The target is a lipocalin-like domain-containing protein from Lewinellaceae.

Target sequence: MRYLLFSVLTLLFVSSCINDGNAVDDTVTLEGQWELKRALRNNMETELLDGLVMNFQPDGKLETNLMGNETPGTYTWEGDEIITEGVKLPLTYTIKEMTDSTLNLRSRYQSYQFDFEMVR

Starting binder sequence: SEERYRELERTYRILEIIKSILGIILYRVERAAARGGENAERLRRLAHDIDDVIFLIKVKLPLIGREMAELQ

Modelled complex:
Amino acid sequence: MRYLLFSVLTLLFVSSCINDGNAVDDTVTLEGQWELKRALRNNMETELLDGLVMNFQPDGKLETNLMGNETPGTYTWEGDEIITEGVKLPLTYTIKEMTDSTLNLRSRYQSYQFDFEMVR
Amino acid sequence: SEERYRELERTYRILEIIKSILGIILYRVERAAARGGENAERLRRLAHDIDDVIFLIKVKLPLIGREMAELQ
Repeated sequence: MRYLLFSVLTLLFVSSCINDGNAVDDTVTLEGQWELKRALRNNMETELLDGLVMNFQPDGKLETNLMGNETPGTYTWEGDEIITEGVKLPLTYTIKEMTDSTLNLRSRYQSYQFDFEMVR
Repeated sequence: SEERYRELERTYRILEIIKSILGIILYRVERAAARGGENAERLRRLAHDIDDVIFLIKVKLPLIGREMAELQ
């Protein structure tokens, strides 16, 4: 009897601690133009992507110059991932951090890991 | 046109050869860096820069292949 009540109480507290609604909210938007500040490839800084721009339009259109891309593509934002298509190098980006002025992304291409420190 | 296709095919073959050569060089630089010593950090940086070029070729080859397929 005593252990059953303790177990039920523990489950209730754990459930309450899992509830998270603040980081996903509200005033921070992906939409707009972001410019690369710094890129890492396999955790080492690279200049390969200098001048990279990503413009996420409200209608789901993506404009970017990644790898010399000239044709608009598309993006879908699902959870912490941005899935891109219709561009020269279509990647799925994981959002590592997003604020009003910073967007830190991670992606993989074959054996390569990229980190993109984007600003606006 | 047939001329454009041949240009792309030559570029593809040349880039494959360059990638293969850079792969050999990368392997040897990585081995040298692994031996340690006062140049190990510079050798790791050099390896990283070589691998950046290999990455560019790996992205470009499929794009060239796609354009060739579209010309047939």

All structures and binding outcomes described here come from computational prediction rather than measurement.

## Mutant 1: R35Q and H48Q

Binder R35, on helix 1, has no lasting contact with the target. H48, on helix 2, lies against target R41, M44 and T46 and hydrogen-bonds to R41. With glutamine at both positions, binding is predicted to be impaired.

Q48 makes only a hydrogen bond to the backbone of target E45, and binder D51 stops resting against R41. Losing the ring is the likelier cause, though the substitutions are not separated. The starting sequence remains the working design.

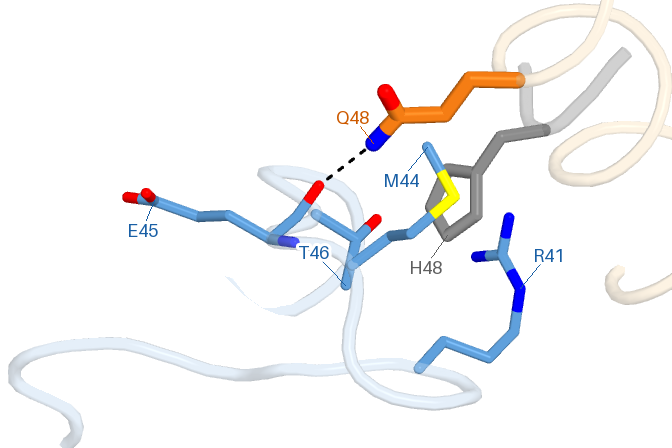
H48Q beside target R41, M44, E45 and T46, with the old side chain gray, the new one orange and target residues blue. Only one of the repeated predictions is pictured each time, with dashes for its possible hydrogen bonds; the text counts only contacts that most of the models share.

## Mutant 2: D51L and L63E

On helix 2, binder D51 forms a salt bridge with target R41 and a hydrogen bond with Y112, while L63 touches target K88. D51L and L63E render the modelled binder less sticky toward the target.

E63 still meets K88. L51 leans on R41 and has a backbone hydrogen bond with Y112, but its side chain can neither pair with a charge nor accept a hydrogen bond, which may explain the loss. Neither substitution is kept.

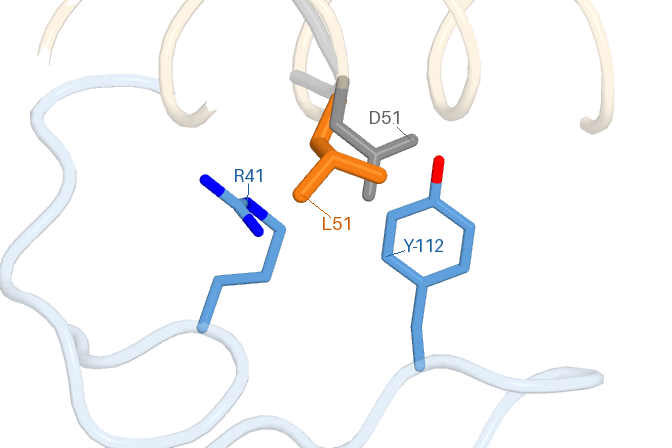
D51L with target R41 and Y112.

## Mutant 3: R45F and H48W

Binder R45 lies along target M44 and hydrogen-bonds to the backbone of E45, one helical turn from H48 and its contacts with target R41, M44 and T46. Putting in phenylalanine and tryptophan seems to hurt predicted binding badly.

No reliable bound arrangement emerges. Phenylalanine cannot supply arginine's hydrogen bond, and tryptophan may be too bulky here, but either could be responsible. Both are dropped.

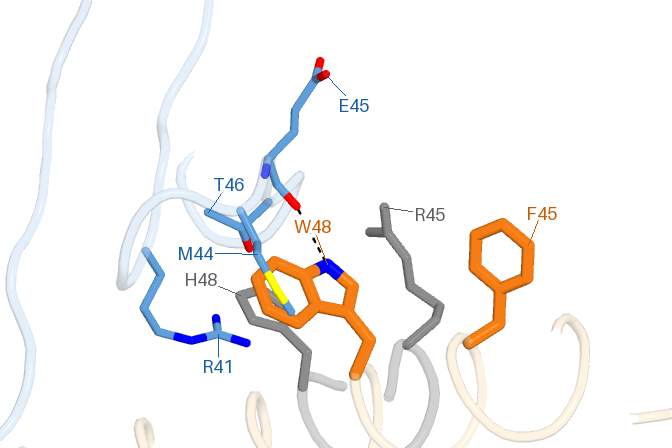
H48W and R45F with target R41, M44, E45 and T46.

## Mutant 4: V59T and P62R

Further along helix 2, binder V59 nestles among target M67, L89 and Y109, and P62 just grazes Y109. If the binder takes on V59T and P62R, its engagement is expected to be severely impaired.

The binder's placement becomes uncertain. Threonine may bring an unwelcome hydroxyl into a greasy patch, while replacing proline could change the helix's shape. The working design stays as it is.

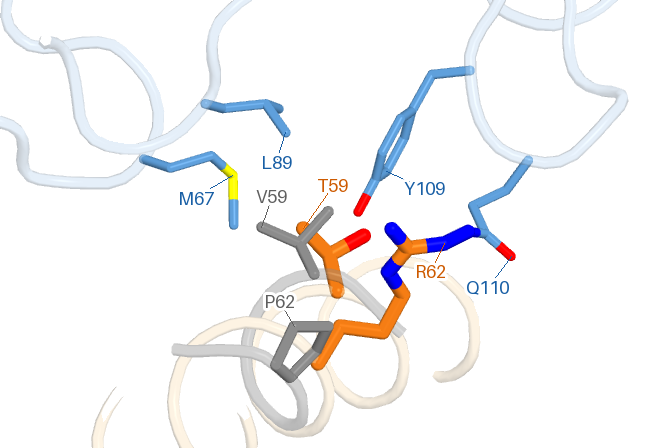
V59T and P62R with target M67, L89, Y109 and Q110.

## Mutant 5: H48F

Here phenylalanine alone replaces binder H48, the ring against target R41, M44 and T46. The modelled binder comes out about as sticky as before.

F48 keeps a backbone hydrogen bond with R41 and covers R41, M44, E45 and T46. Binder K58 gains a hydrogen bond to target Y112, while D51 loses its close fit against that tyrosine. Broader packing may offset histidine's lost hydrogen bonds. The working design retains H48.

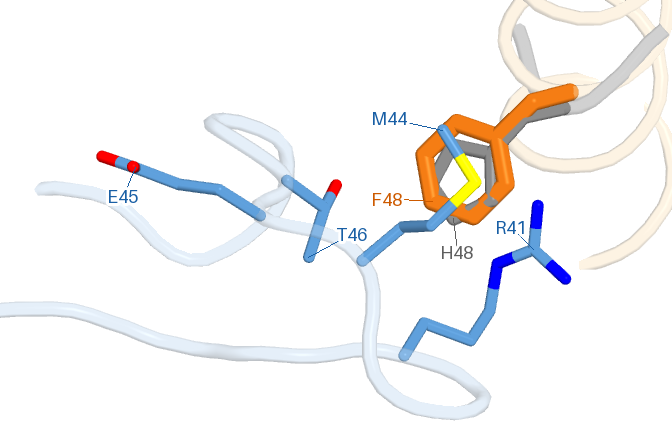
H48F with target R41, M44, E45 and T46.

## Mutant 6: D52L and L63Q

Binder D52 forms a salt bridge with target R41, hydrogen-bonds to T46 and touches L48; binder L63 rests on target K88. D52L with L63Q appears very damaging to predicted binding.

The complex has no dependable geometry. Leucine can make neither of D52's polar interactions, a plausible cause, although L63Q may contribute. The pair is discarded.

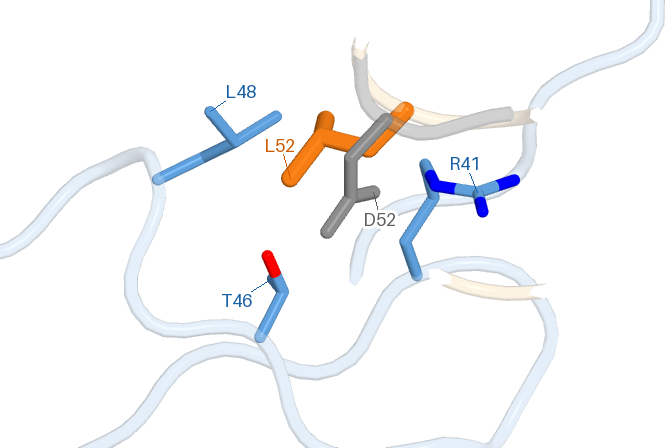
D52L, laid onto the earlier design's pose, with target R41, T46 and L48.

## Mutant 7: L26K

Binder L26 sits on helix 1 and makes no persistent contact with the target. With lysine there, predicted engagement is essentially preserved.

K26 does not engage the target either, which probably explains the indifference. The working design is unchanged.

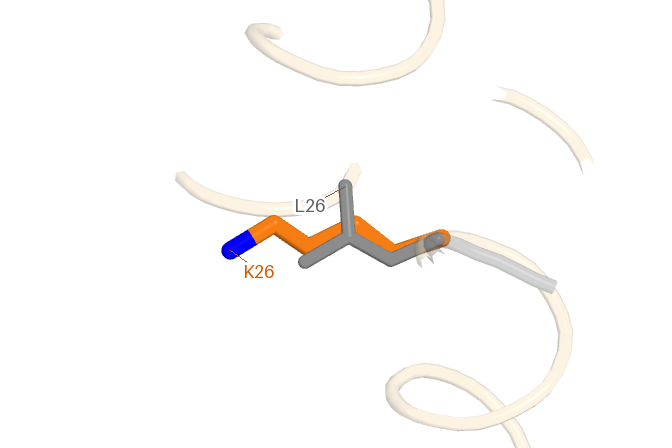
L26K, with no target residue close enough to draw.

## Mutant 8: L26K and D51E

This mutant pairs the same helix 1 lysine with a longer acid in place of binder D51, which contacts target R41 and Y112. Together they make the binder stickier in the prediction.

E51 lies against both residues and keeps the hydrogen bond to Y112, though the salt bridge disappears. Binder K58 also hydrogen-bonds to Y112. Since L26K alone was neutral, D51E probably supplies the gain, perhaps because the extra methylene positions the carboxylate better beside the tyrosine. Both substitutions enter the working design.

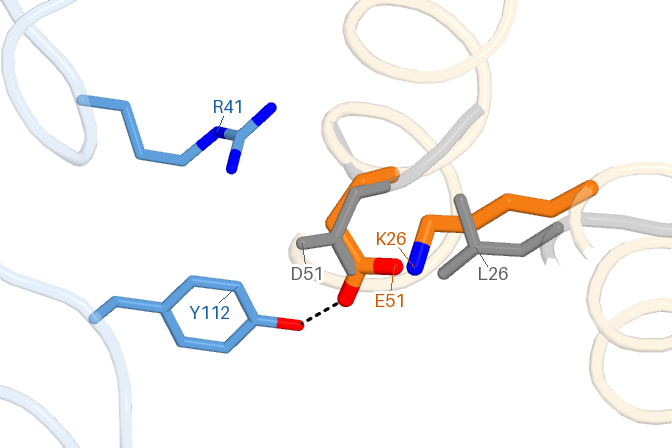
D51E and L26K, with target R41 and Y112.

## Mutant 9: R42E and E51D

Binder R42, on helix 2, has no regular target partner, while E51 spans target R41 and Y112. R42E with a return to D51 seems to hurt computed binding.

E42 finds no partner either. D51 recovers the salt bridge to R41 but loses Y112, and binder K58 loses its hydrogen bond to that tyrosine. This suggests that reaching Y112 is worth more than the salt bridge, though R42E is not tested alone. The working design keeps R42 and E51.

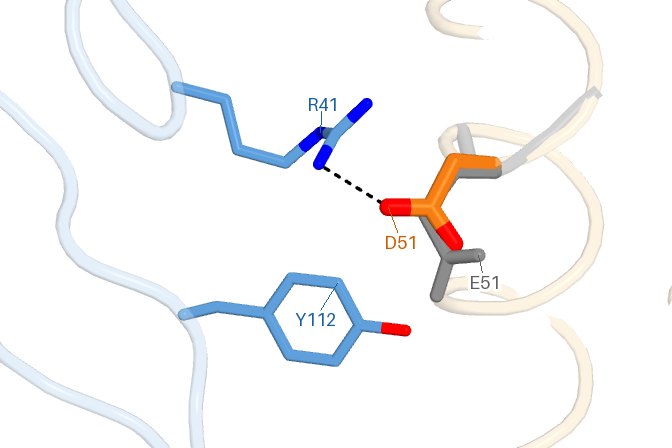
E51D with target R41 and Y112.

## Mutant 10: D52E and R66F

Binder D52 ties together target R41, T46 and L48, whereas R66, late in helix 2, holds no contact. If the binder takes on D52E and R66F, its predicted engagement falls sharply.

E52 retains all three partners and F66 gains none. Elsewhere, binder L56 loses target M67, and K58 loses its hydrogen bond to Y112. The longer acid may nudge the helix out of place, but these contacts do not fully explain so large a drop, and R66F may share the blame. Neither is adopted.

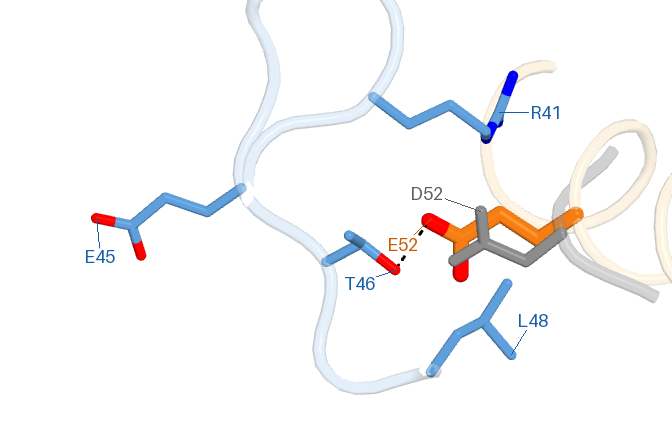
D52E with target R41, E45, T46 and L48.

## Mutant 11: H48E and D52L

Binder H48 and D52 both engage target R41, with H48 also touching M44 and D52 reaching T46 and L48. H48E and D52L leave the modelled binder far less sticky.

The prediction settles on no clear complex. As in mutant 6, D52's carboxylate is gone, and an acid at 48 evidently does not make up for it; losing the ring may add to the damage. Both are set aside.

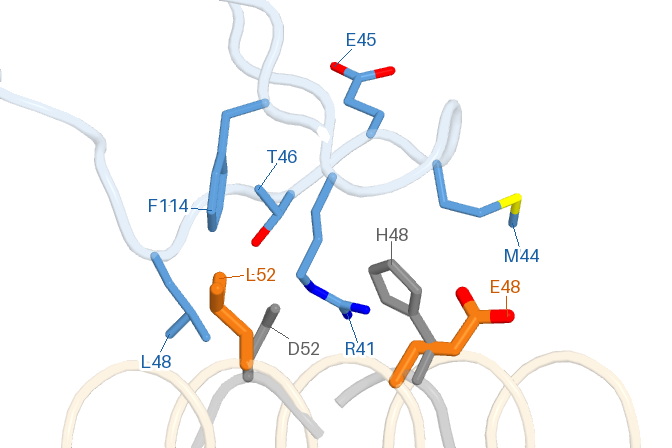
D52L and H48E with target R41, M44, E45, T46, L48 and F114.

## Mutant 12: H48F

Phenylalanine again replaces binder H48, now alongside K26 and E51. In this setting the histidine touches target R41 and M44 and hydrogen-bonds to R41. The substitution seems to help predicted binding.

F48 keeps the backbone hydrogen bond with R41 and extends the packing to E45 and T46. The same substitution was neutral in mutant 5, so its value depends on context. Perhaps E51 holds on to target Y112 where D51 slipped, letting the broader ring contact pay off. F48 joins the working design.

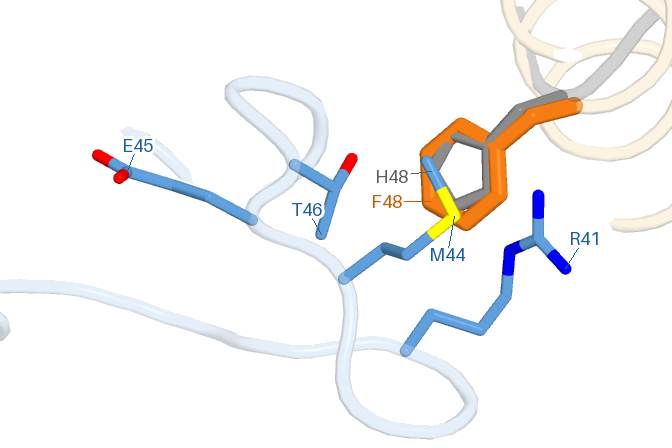
H48F with target R41, M44, E45 and T46.

## Mutant 13: E51V and D52A

Binder E51 contacts target R41 and Y112, and its neighbor D52 contacts R41, T46 and L48. With valine and alanine in their places, engagement is expected to be greatly impaired.

No trustworthy docking is obtained. Removing both acids probably leaves R41 without a countercharge and costs the hydrogen bonds to T46 and Y112. The working design keeps both acids.

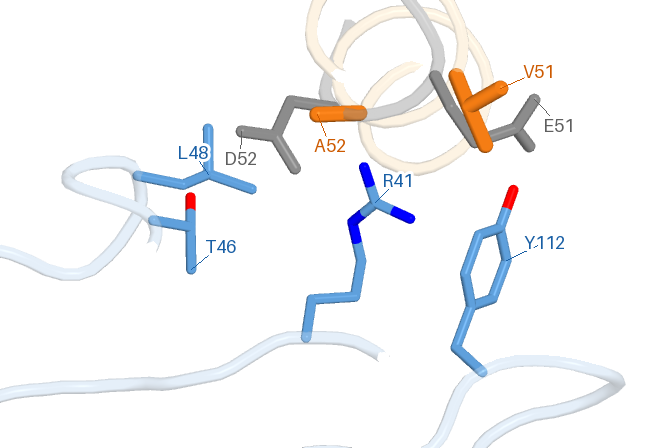
D52A and E51V, laid onto the earlier design's pose, with target R41, T46, L48 and Y112.

## Mutant 14: L56M

Binder L56, on helix 2, rests against target L48 and M67. Methionine makes the modelled binder neither noticeably more nor less sticky.

M56 touches the same two residues, suggesting that this patch accepts either hydrophobic shape. L56 stays.

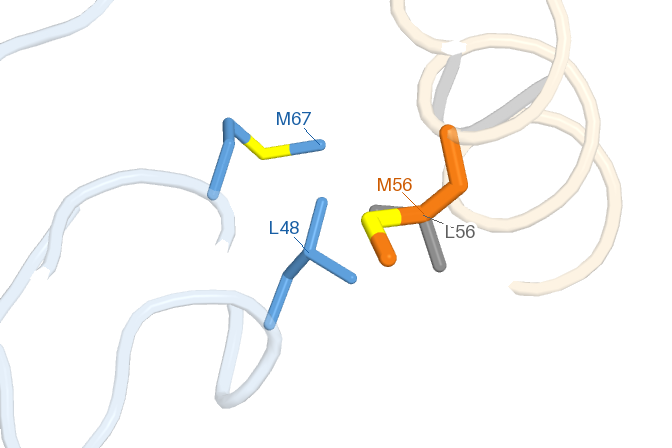
L56M with target L48 and M67.

## Mutant 15: E16R and K60L

Neither binder E16, on helix 1, nor K60, on helix 2, holds on to the target. E16R with K60L looks roughly neutral for predicted binding.

The new side chains also make no lasting contact, so the altered charge presumably matters little. Neither is carried forward.

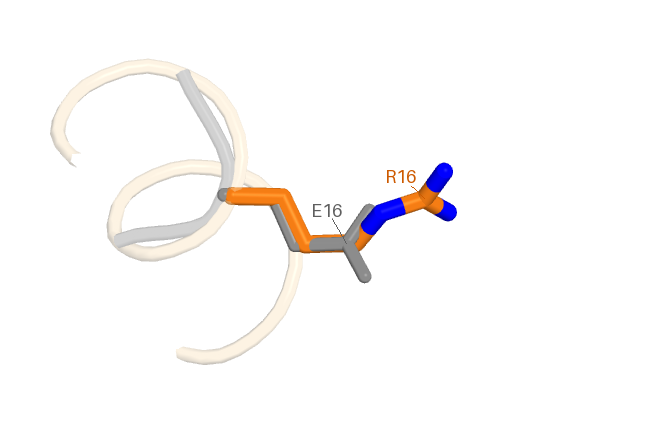
E16R, with no target residue close enough to draw.

## Mutant 16: E51I

Binder E51 lies against target R41 and Y112 and hydrogen-bonds to the tyrosine. If isoleucine takes its place, predicted engagement is severely impaired.

The binding mode can no longer be assigned with confidence. This single substitution shows that position 51 matters in its own right. Isoleucine lacks the carboxylate, and its β-branch may fit poorly in the helix, consistent with the valine mutant faring badly too. E51 is retained.

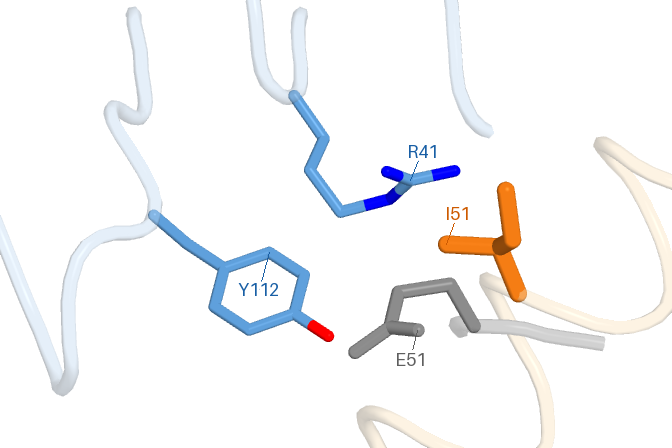
E51I with target R41 and Y112.

## Mutant 17: S20G

Binder S20, on helix 1, has no enduring target contact. Glycine leaves the modelled binder about as sticky as the working design.

G20 likewise stays off the interface, and any cost to helix stability does not show in the outcome. S20 remains.

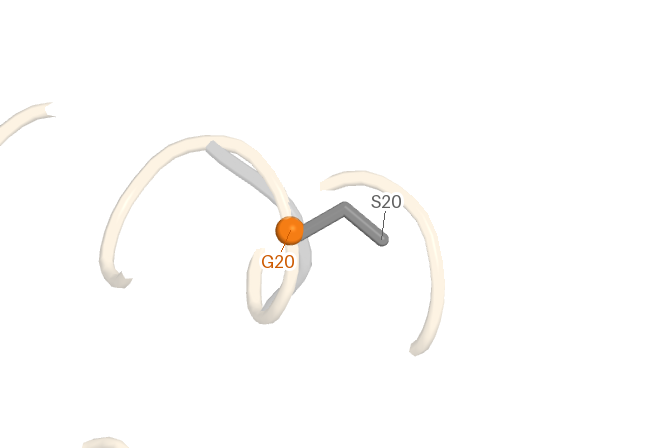
S20G, with no target residue close enough to draw.

## The resulting design

The best design is mutant 12, carrying L26K, H48F and D51E. Its interface is modelled with confidence, and its predicted binding is far better than the starting binder's.

Final binder sequence: SEERYRELERTYRILEIIKSILGIIKYRVERAAARGGENAERLRRLAFDIEDVIFLIKVKLPLIGREMAELQ

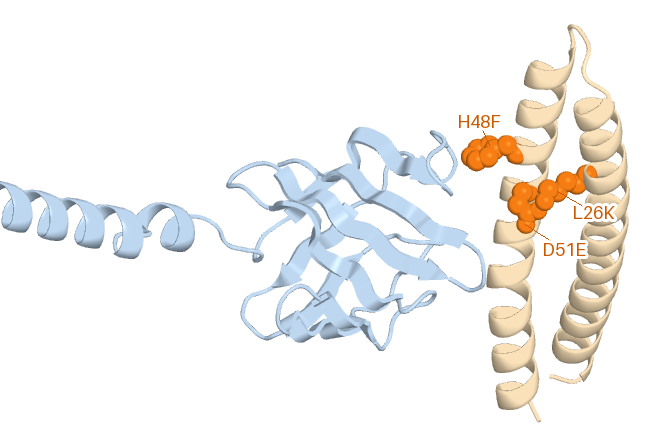
The whole final complex, with the target pale blue, the binder pale orange and side chains that differ from the start as orange spheres.

## What the target wants

The predictions favor one face of binder helix 2, with two acids near target R41. Position 51 does best as glutamate, reaching target Y112, which binder K58 also hydrogen-bonds. Position 52 does best as aspartate, pairing with R41 and bonding to T46; every mutant that changes it fares much worse, although each carries a second substitution. Position 48 favors a medium-sized ring over target R41, M44, E45 and T46, with phenylalanine preferred once E51 is present. Binder R45 adds a hydrogen bond to the target's E45 backbone.

The rest is mainly hydrophobic. Binder F55, never varied, contacts target L48, M67, Y109, Y112 and F114. Position 56 accepts leucine or methionine, V59 sits among target M67, L89 and Y109, and L63 rests on K88.

The predictions argue against aliphatic replacements for either acid and, less certainly because they come in pairs, against lengthening D52, putting glutamine, glutamate or tryptophan at 48, or changing V59 and P62 together. Substitutions away from the interface, at binder positions 16, 20, 26 and 60, offer little predicted benefit.